The target was endoribonuclease YbeY from the Parcubacteria group.

Target sequence: MHFNPKFKKIKNKVLGKKYELDLILADSKLMRKLNKEYRGKNKDSNVLSFSLSPSVGQIFLNPNFIKKEAPKYGRDYKTHFSALYIHAILHLKGYNHGREMEKREKILWRGI

Starting binder sequence: MSRRQRRARRRLLRGLEEILRRLESGESPEEVIEALRRLKERASRRYAEVIANMIKEVLAPDPGERREAAGRHLRLLIIIVAAQ

Backbone model:
């Protein structure tokens, strides 16, 4: 369900084929531990991305949060999960919240 | 994850935890950075790259801030590696 061939394609397109990405499903306990050590404002508390090196990164997503949050966006679980994945990928690329990131999100979403 | 990858992960985790204990026991940030360099030499290619980046991040702030930076980066990386 969570690993979709289009996700790999998106990762390769944005981060490169050689980029090593781990996607980890995390419960709220793990998300809180990560947030405790994470600095700055965290608008993505239900999703976290960490660039561990220029070519190694990780995305943490909380499935229970995604299930609860999806209806608020008029989405099913699968659609919302995909939206958060795209968001996290762009954060790993170095985009910040704003107009350019939103533009890139729309382009990548259309390719799904 | 392969059996080889799981062993490499466990070795890395133990090494990071030991280095954190050394920092918490009063070793200087410079001693901790040297320990990280030694850990990097023994790590897989992937983890050696990660450790090299962490050393860079610990060295980036002013010297007086390095103890806090080292602790923060070590604790975060330990959580991340343990979650893999």
């Amino acid at each position: 369900m969570h690993f979709n061939p289009k996700f790999k394609k998106i990762k390769n397109k944005v981060l490169g084929k050689k980029y090593e990405l781990d996607l980890i499903l995390a419960d709220s306990k793990l998300m809180r531990k990560l947030n405790k050590e994470y600095r700055g404002k965290n608008k993505d508390s239900n999703v976290l991305s960490f660039s561990l090196s220029p070519s190694v990164g990780q995305i943490f997503l909380n499935p229970n949060f995604i299930k609860k949050e999806a209806p608020k966006y008029g989405r099913d679980y699968k659609t919302h999960f995909s939206a958060l994945y795209i968001h996290a990928i762009l954060h790993l690329k170095g985009y910040n919240h704003g107009r350019e990131m939103e533009k890139r999100e729309k382009i990548l979403w259309r390719g799904i | 994850m392969s059996r080889r990858q799981r062993r490499a992960r466990r070795r890395l985790l133990r090494g990071l935890e030991e280095i954190l204990r050394r920092l918490e026991s009063g070793e200087s940030p410079e001693e901790v950075i040297e320990a990280l360099r030694r850990l990097k030499e023994r790590a897989s290619r992937r983890y050696a790259e990660v450790i090299a980046n962490m050393i860079k991040e610990v060295l980036a702030p002013d010297p007086g801030e390095r103890r806090e930076a080292a602790g923060r980066h070590l604790r975060l990386l330990i959580i991340i590696v343990a979650a893999q």

Every complex described here was modelled, and every binding outcome was a prediction rather than a measurement.

The variant R46Y/E49V/I80F sharply decreased predicted affinity and gave no reliable binding pose. In the starting design, binder R46 had formed salt bridges with target E20 and D22, and binder E49 had hydrogen-bonded to target S53 and S55. Binder I80 had rested against target F50, L52, Q58 and F60. Losing the charges or crowding that mostly hydrophobic patch could each have been responsible. The starting design remained the baseline.

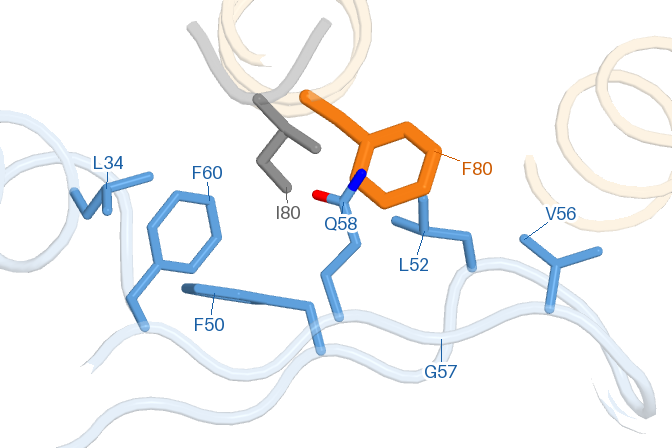
I80F laid onto the earlier pose near target F50, L52, Q58 and F60, with the old side chain gray, the new one orange and target residues blue. Each close-up shows one of several predicted models, with close polar atoms joined by dashes; the description keeps to bonds found in a majority of the models.

With E57K alone, predicted affinity increased. Binder E57, in helix 3, had made no lasting target contact, and the lysine only grazed target S51. Elsewhere, binder L76 picked up target Y38, while binder A83 lost target L30. These small shifts did not clearly explain the gain, though the charge reversal may have contributed. This variant became the baseline.

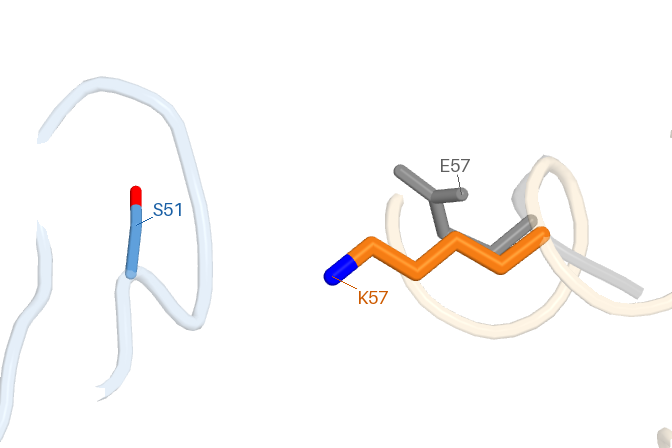
E57K beside target S51.

L12V/R46K/N53D increased predicted affinity. Binder K46 kept the salt bridge to target D22 and the packing on V56 but let go of E20. Binder D53 still lay against target L52 and S53, without the asparagine's hydrogen bond to the L52 backbone. New hydrogen bonds joined binder K57 to the target S51 backbone and binder Q84 to target D22, which may have outweighed the losses. Position 12, in helix 1, had no lasting contact before or after. All three swaps were carried forward.

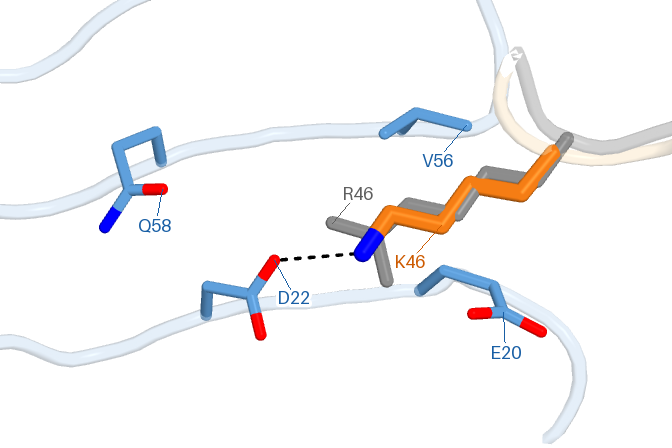
R46K with target E20, D22, V56 and Q58.

Predicted affinity fell steeply for E49D/H73Y/L77Y. The shorter binder D49 lost the glutamate's hydrogen bonds to target S53 and S55, and binder Q84 lost one to target Q58. Binder Y77 packed against target L52, which the leucine had only brushed, while position 73 stayed out of contact. The missing hydrogen bonds were a plausible cost, and the variant was dropped.

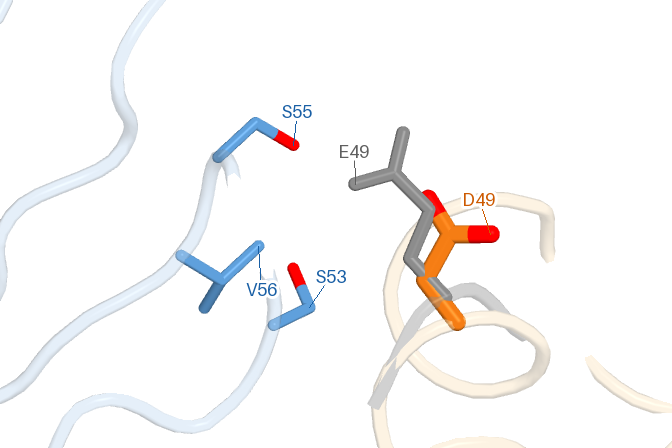
E49D near target S53, S55 and V56.

R10E/V50A/D53H brought a large decrease in predicted affinity. Binder V50 had covered target L52 and V56, but alanine reached only L52. Binder H53 kept the aspartate's neighbours, position 10 made no contact either way, and binder K57 lost its hydrogen bond to the target S51 backbone. Thinner hydrophobic packing may have mattered, despite new contacts from binder E49 to target V56 and binder L77 to target L52. The baseline stood.

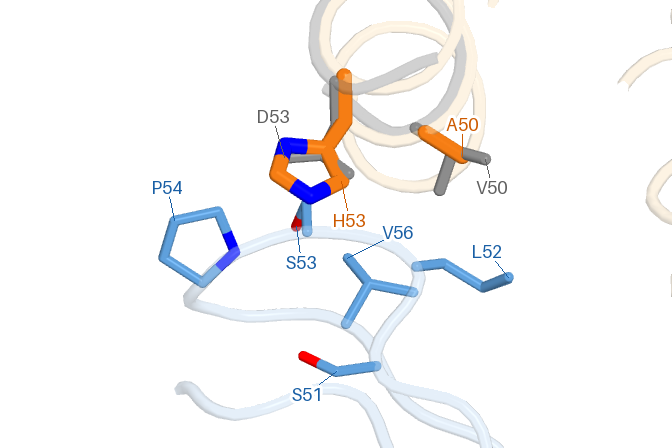
D53H and V50A against target S51, L52, S53, P54 and V56.

For Y47R/E49D/L77Y, predicted affinity increased. This time binder D49 held the hydrogen bonds to target S53 and S55 and also packed on V56. Binder Y77 settled against target L52, and binder K46 regained contact with target E20, although binder D53 left target L52 and K57 lost its backbone hydrogen bond. Position 47 had no steady contact as either residue. Since E49D/L77Y had fared badly alongside H73Y, the comparison suggested that Y73 was harmful, R47 indirectly helpful, or both. This variant became the baseline.

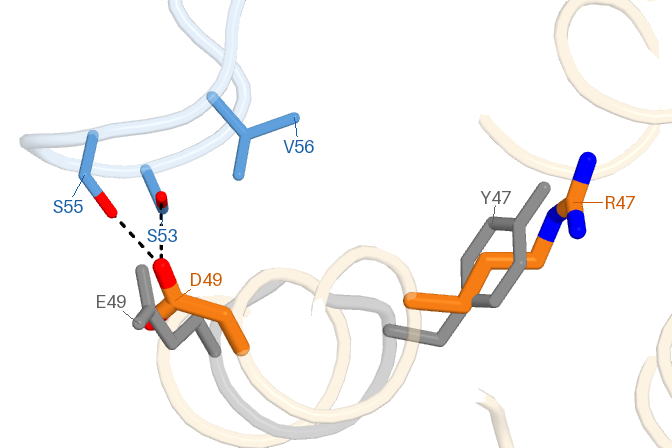
E49D and Y47R with target S53, S55 and V56.

The single swap K57L decreased predicted affinity greatly and was discarded. The binder's lysine had only skimmed target S51 and L52, and leucine made no lasting contact. So small a change in contacts did not explain the drop. With lysine now preferred over both glutamate and leucine, its long, positively charged side chain seemed useful at this edge of the interface.

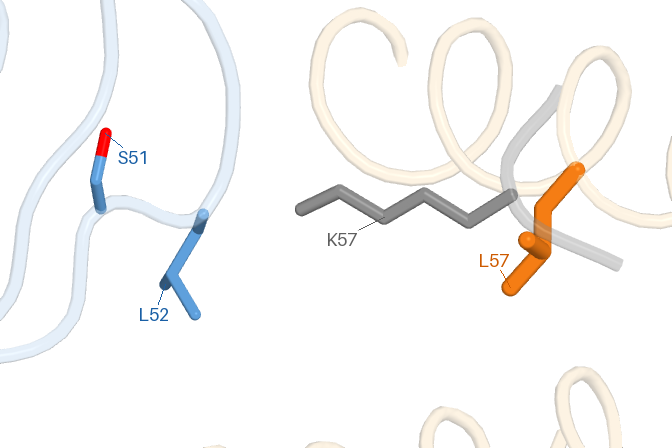
K57L near target S51 and L52.

K57R/R75T/L76Y led to a steep decrease in predicted affinity, with no dependable pose. In helix 4, binder R75 had formed a salt bridge with target E37, and binder L76 had packed against target E37 and F50. Threonine could not supply that charge, and tyrosine may have been too bulky. The milder swap at position 57 could not be judged separately, and none was kept.

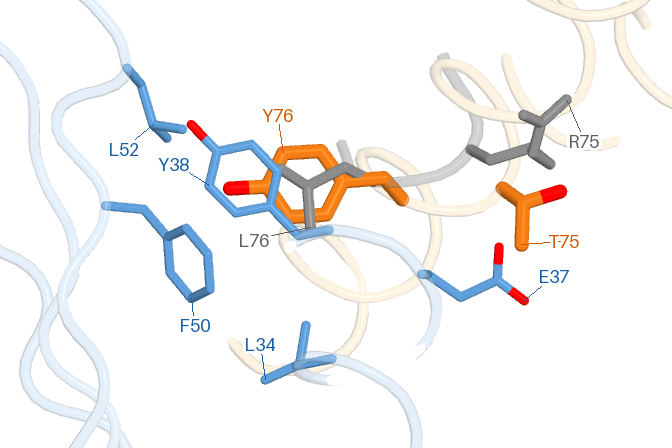
L76Y and R75T with target L34, E37, Y38, F50 and L52.

Predicted affinity dropped heavily with D49E/D53T/L76P. Binder E49 still hydrogen-bonded to target S53 and S55, though it packed on S53 instead of V56, and binder T53 touched target S53 as the aspartate had. Binder P76 traded target E37 and F50 for Y38, while binder Q84 lost target I24 and Q58. Proline lacks the backbone hydrogen a helix needs, so distortion of helix 4 was a likely contributor. The baseline was unchanged.

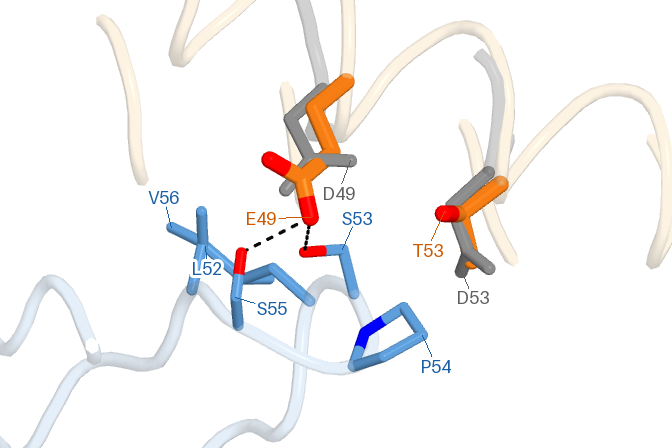
D49E and D53T beside target L52, S53, P54, S55 and V56.

On its own, A83W caused a large decrease in predicted affinity. The binder's alanine had sat against target F60, whereas tryptophan lay on target L30. Neighbouring binder Q84 lost its packing on target I24 and its hydrogen bond to Q58. The large ring apparently did not fit the alanine's space and displaced the binder's C-terminus, so A83 was retained.

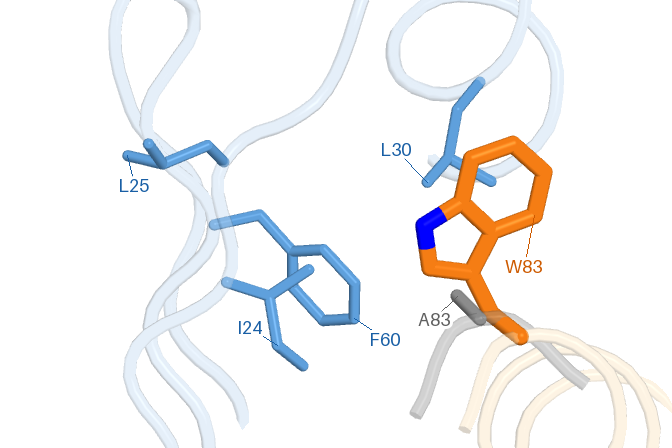
A83W among target I24, L25, L30 and F60.

K46V/D49N/I80A decreased predicted affinity sharply, and the binder shifted on the target. Binder V46 lost the lysine's salt bridge to target D22, and binder N49 left target S53 and S55 for E20. Binder A80 touched target I24 instead of the F50, L52, Q58 and F60 patch, and binder V50 came off target L52 and V56. A new salt bridge from binder R47 to target E20 evidently did not make up for the missing anchors. The variant was set aside.

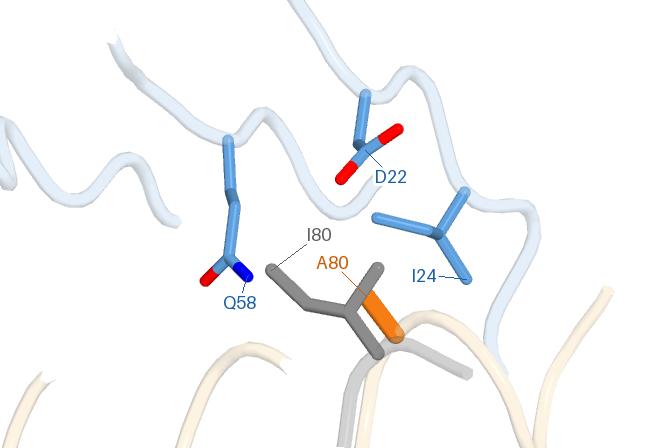
I80A near target D22, I24 and Q58, with the old binder laid onto the new pose.

With R72L/I79H/A83W, predicted affinity fell far below the baseline, and no trustworthy pose emerged. Binder R72 had only brushed target E37, but binder I79 had packed along K33, L34 and E37 of the target helix, where a more polar histidine might fit poorly. Because A83W had been damaging alone, the other swaps could not be blamed with confidence. None was adopted.

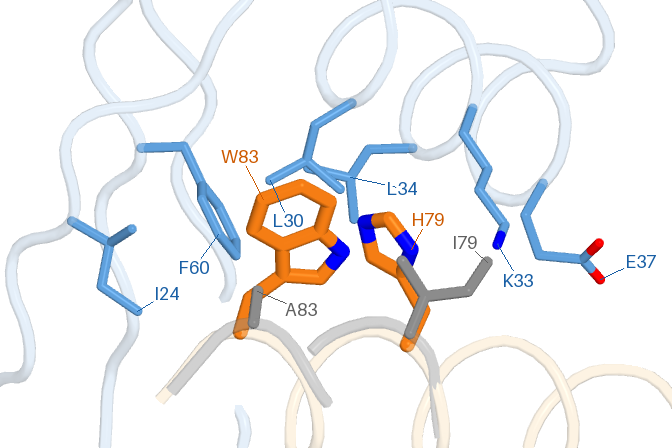
I79H and A83W laid onto the earlier pose, with target I24, L30, K33, L34, E37 and F60.

R75P/L76I/A83Y produced a large decrease in predicted affinity and left the pose uncertain. Proline removed the charge that paired binder R75 with target E37 and probably disturbed helix 4. Isoleucine changed the shape of the binder side chain facing target F50, and tyrosine put another large ring where binder A83 had met target F60. The baseline was kept.

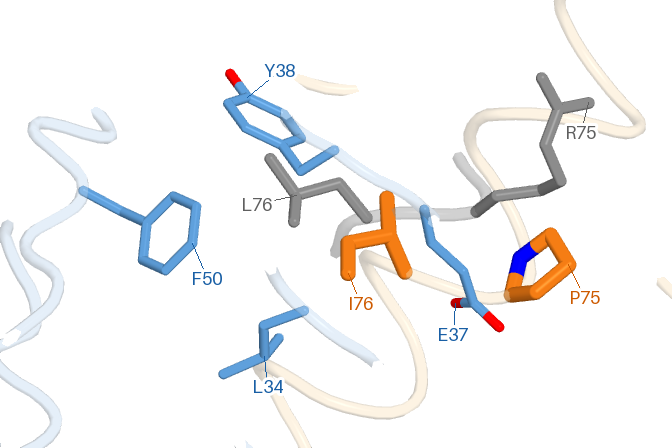
L76I and R75P near target L34, E37, Y38 and F50.

Predicted affinity decreased greatly for D49N/R72I/R75T, which had no well-defined pose and was rejected. The swaps removed both binder arginines near target E37 and neutralized the binder aspartate that had hydrogen-bonded to target S53 and S55. Every variant lacking R75 had fared badly, consistent with an important salt bridge, though that position was never changed alone.

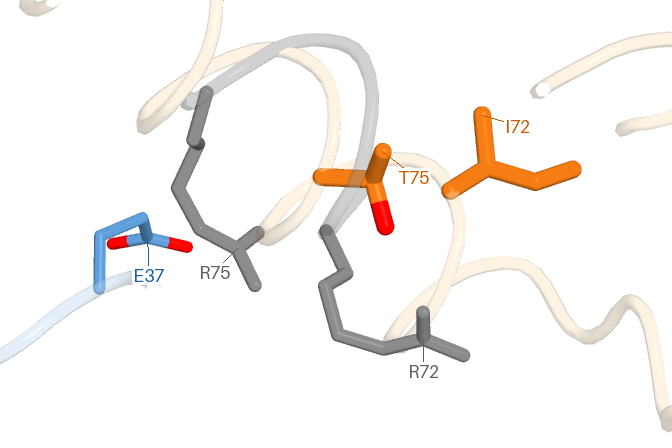
R75T and R72I laid onto the earlier pose beside target E37.

V50A/R72Q/Q84V sharply decreased predicted affinity, without a reliable pose. Binder Q84 had hydrogen-bonded to target D22 and Q58 while resting on I24, and a valine side chain could not make such bonds. Alanine at binder position 50 also offered less surface to target L52 and V56. Either loss seemed more consequential than changing the lightly engaged R72. The baseline held.

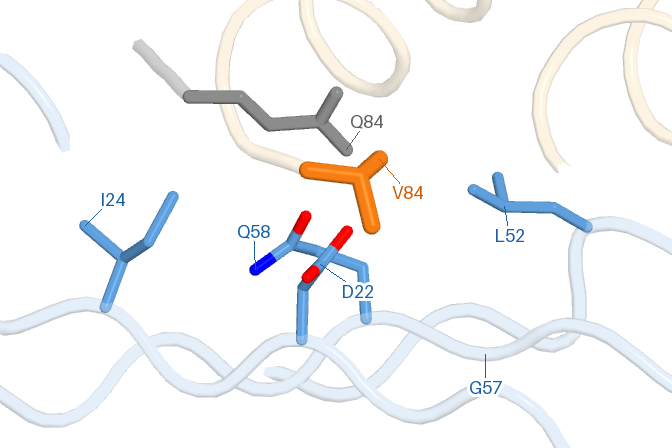
Q84V laid onto the earlier pose near target D22, I24, L52, G57 and Q58.

For K46E/A83R/Q84D, predicted affinity decreased steeply, and the binder could not be placed with confidence. Binder K46 and Q84 had both engaged target D22, so acids at these positions probably replaced attraction with repulsion, with target E20 also close to position 46. Arginine put a long, charged side chain where binder A83 had met target F60. These swaps were not kept.

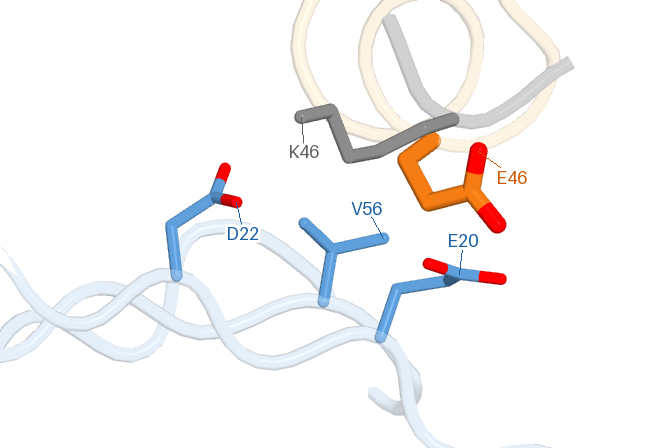
K46E laid onto the earlier pose with target E20, D22 and V56.

The best design was the baseline reached with Y47R/E49D/L77Y. It carried L12V/R46K/Y47R/E49D/N53D/E57K/L77Y relative to the start, with a confidently modelled interface and a large increase in predicted affinity.

Final binder sequence: MSRRQRRARRRVLRGLEEILRRLESGESPEEVIEALRRLKERASRKRADVIADMIKKVLAPDPGERREAAGRHLRLYIIIVAAQ

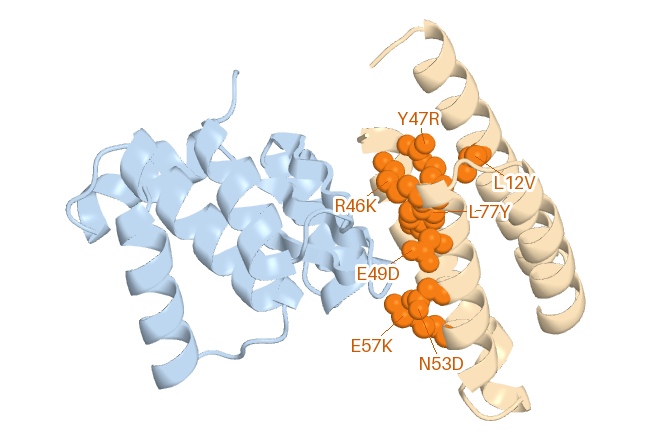
The whole final complex, with the target pale blue, the binder pale orange and side chains that differ from the start shown as orange spheres.

Overall, the predictions favored a hydrophobic core from binder helices 3 and 4. Binder I80 covered target F50, L52, Q58 and F60, with L76 on target F50, I79 along the target helix, V50 on target L52 and V56, and Y77 on target L52. Position 83 was best left small against target F60.

Around that core, they favored positive binder residues facing target acids, K46 at D22 and R75 at E37. They also favored an acid at binder position 49 to hydrogen-bond with target S53 and S55, Q84 to engage target D22 and Q58, and lysine at binder position 57 despite its slight contact. Swaps to avoid included large side chains at 83, leucine at 57, prolines in helix 4, smaller residues at 50 or 80, and acids facing target D22. Only the preferences at 57 and 83 rested on single swaps, and the rest were inferred from combined changes.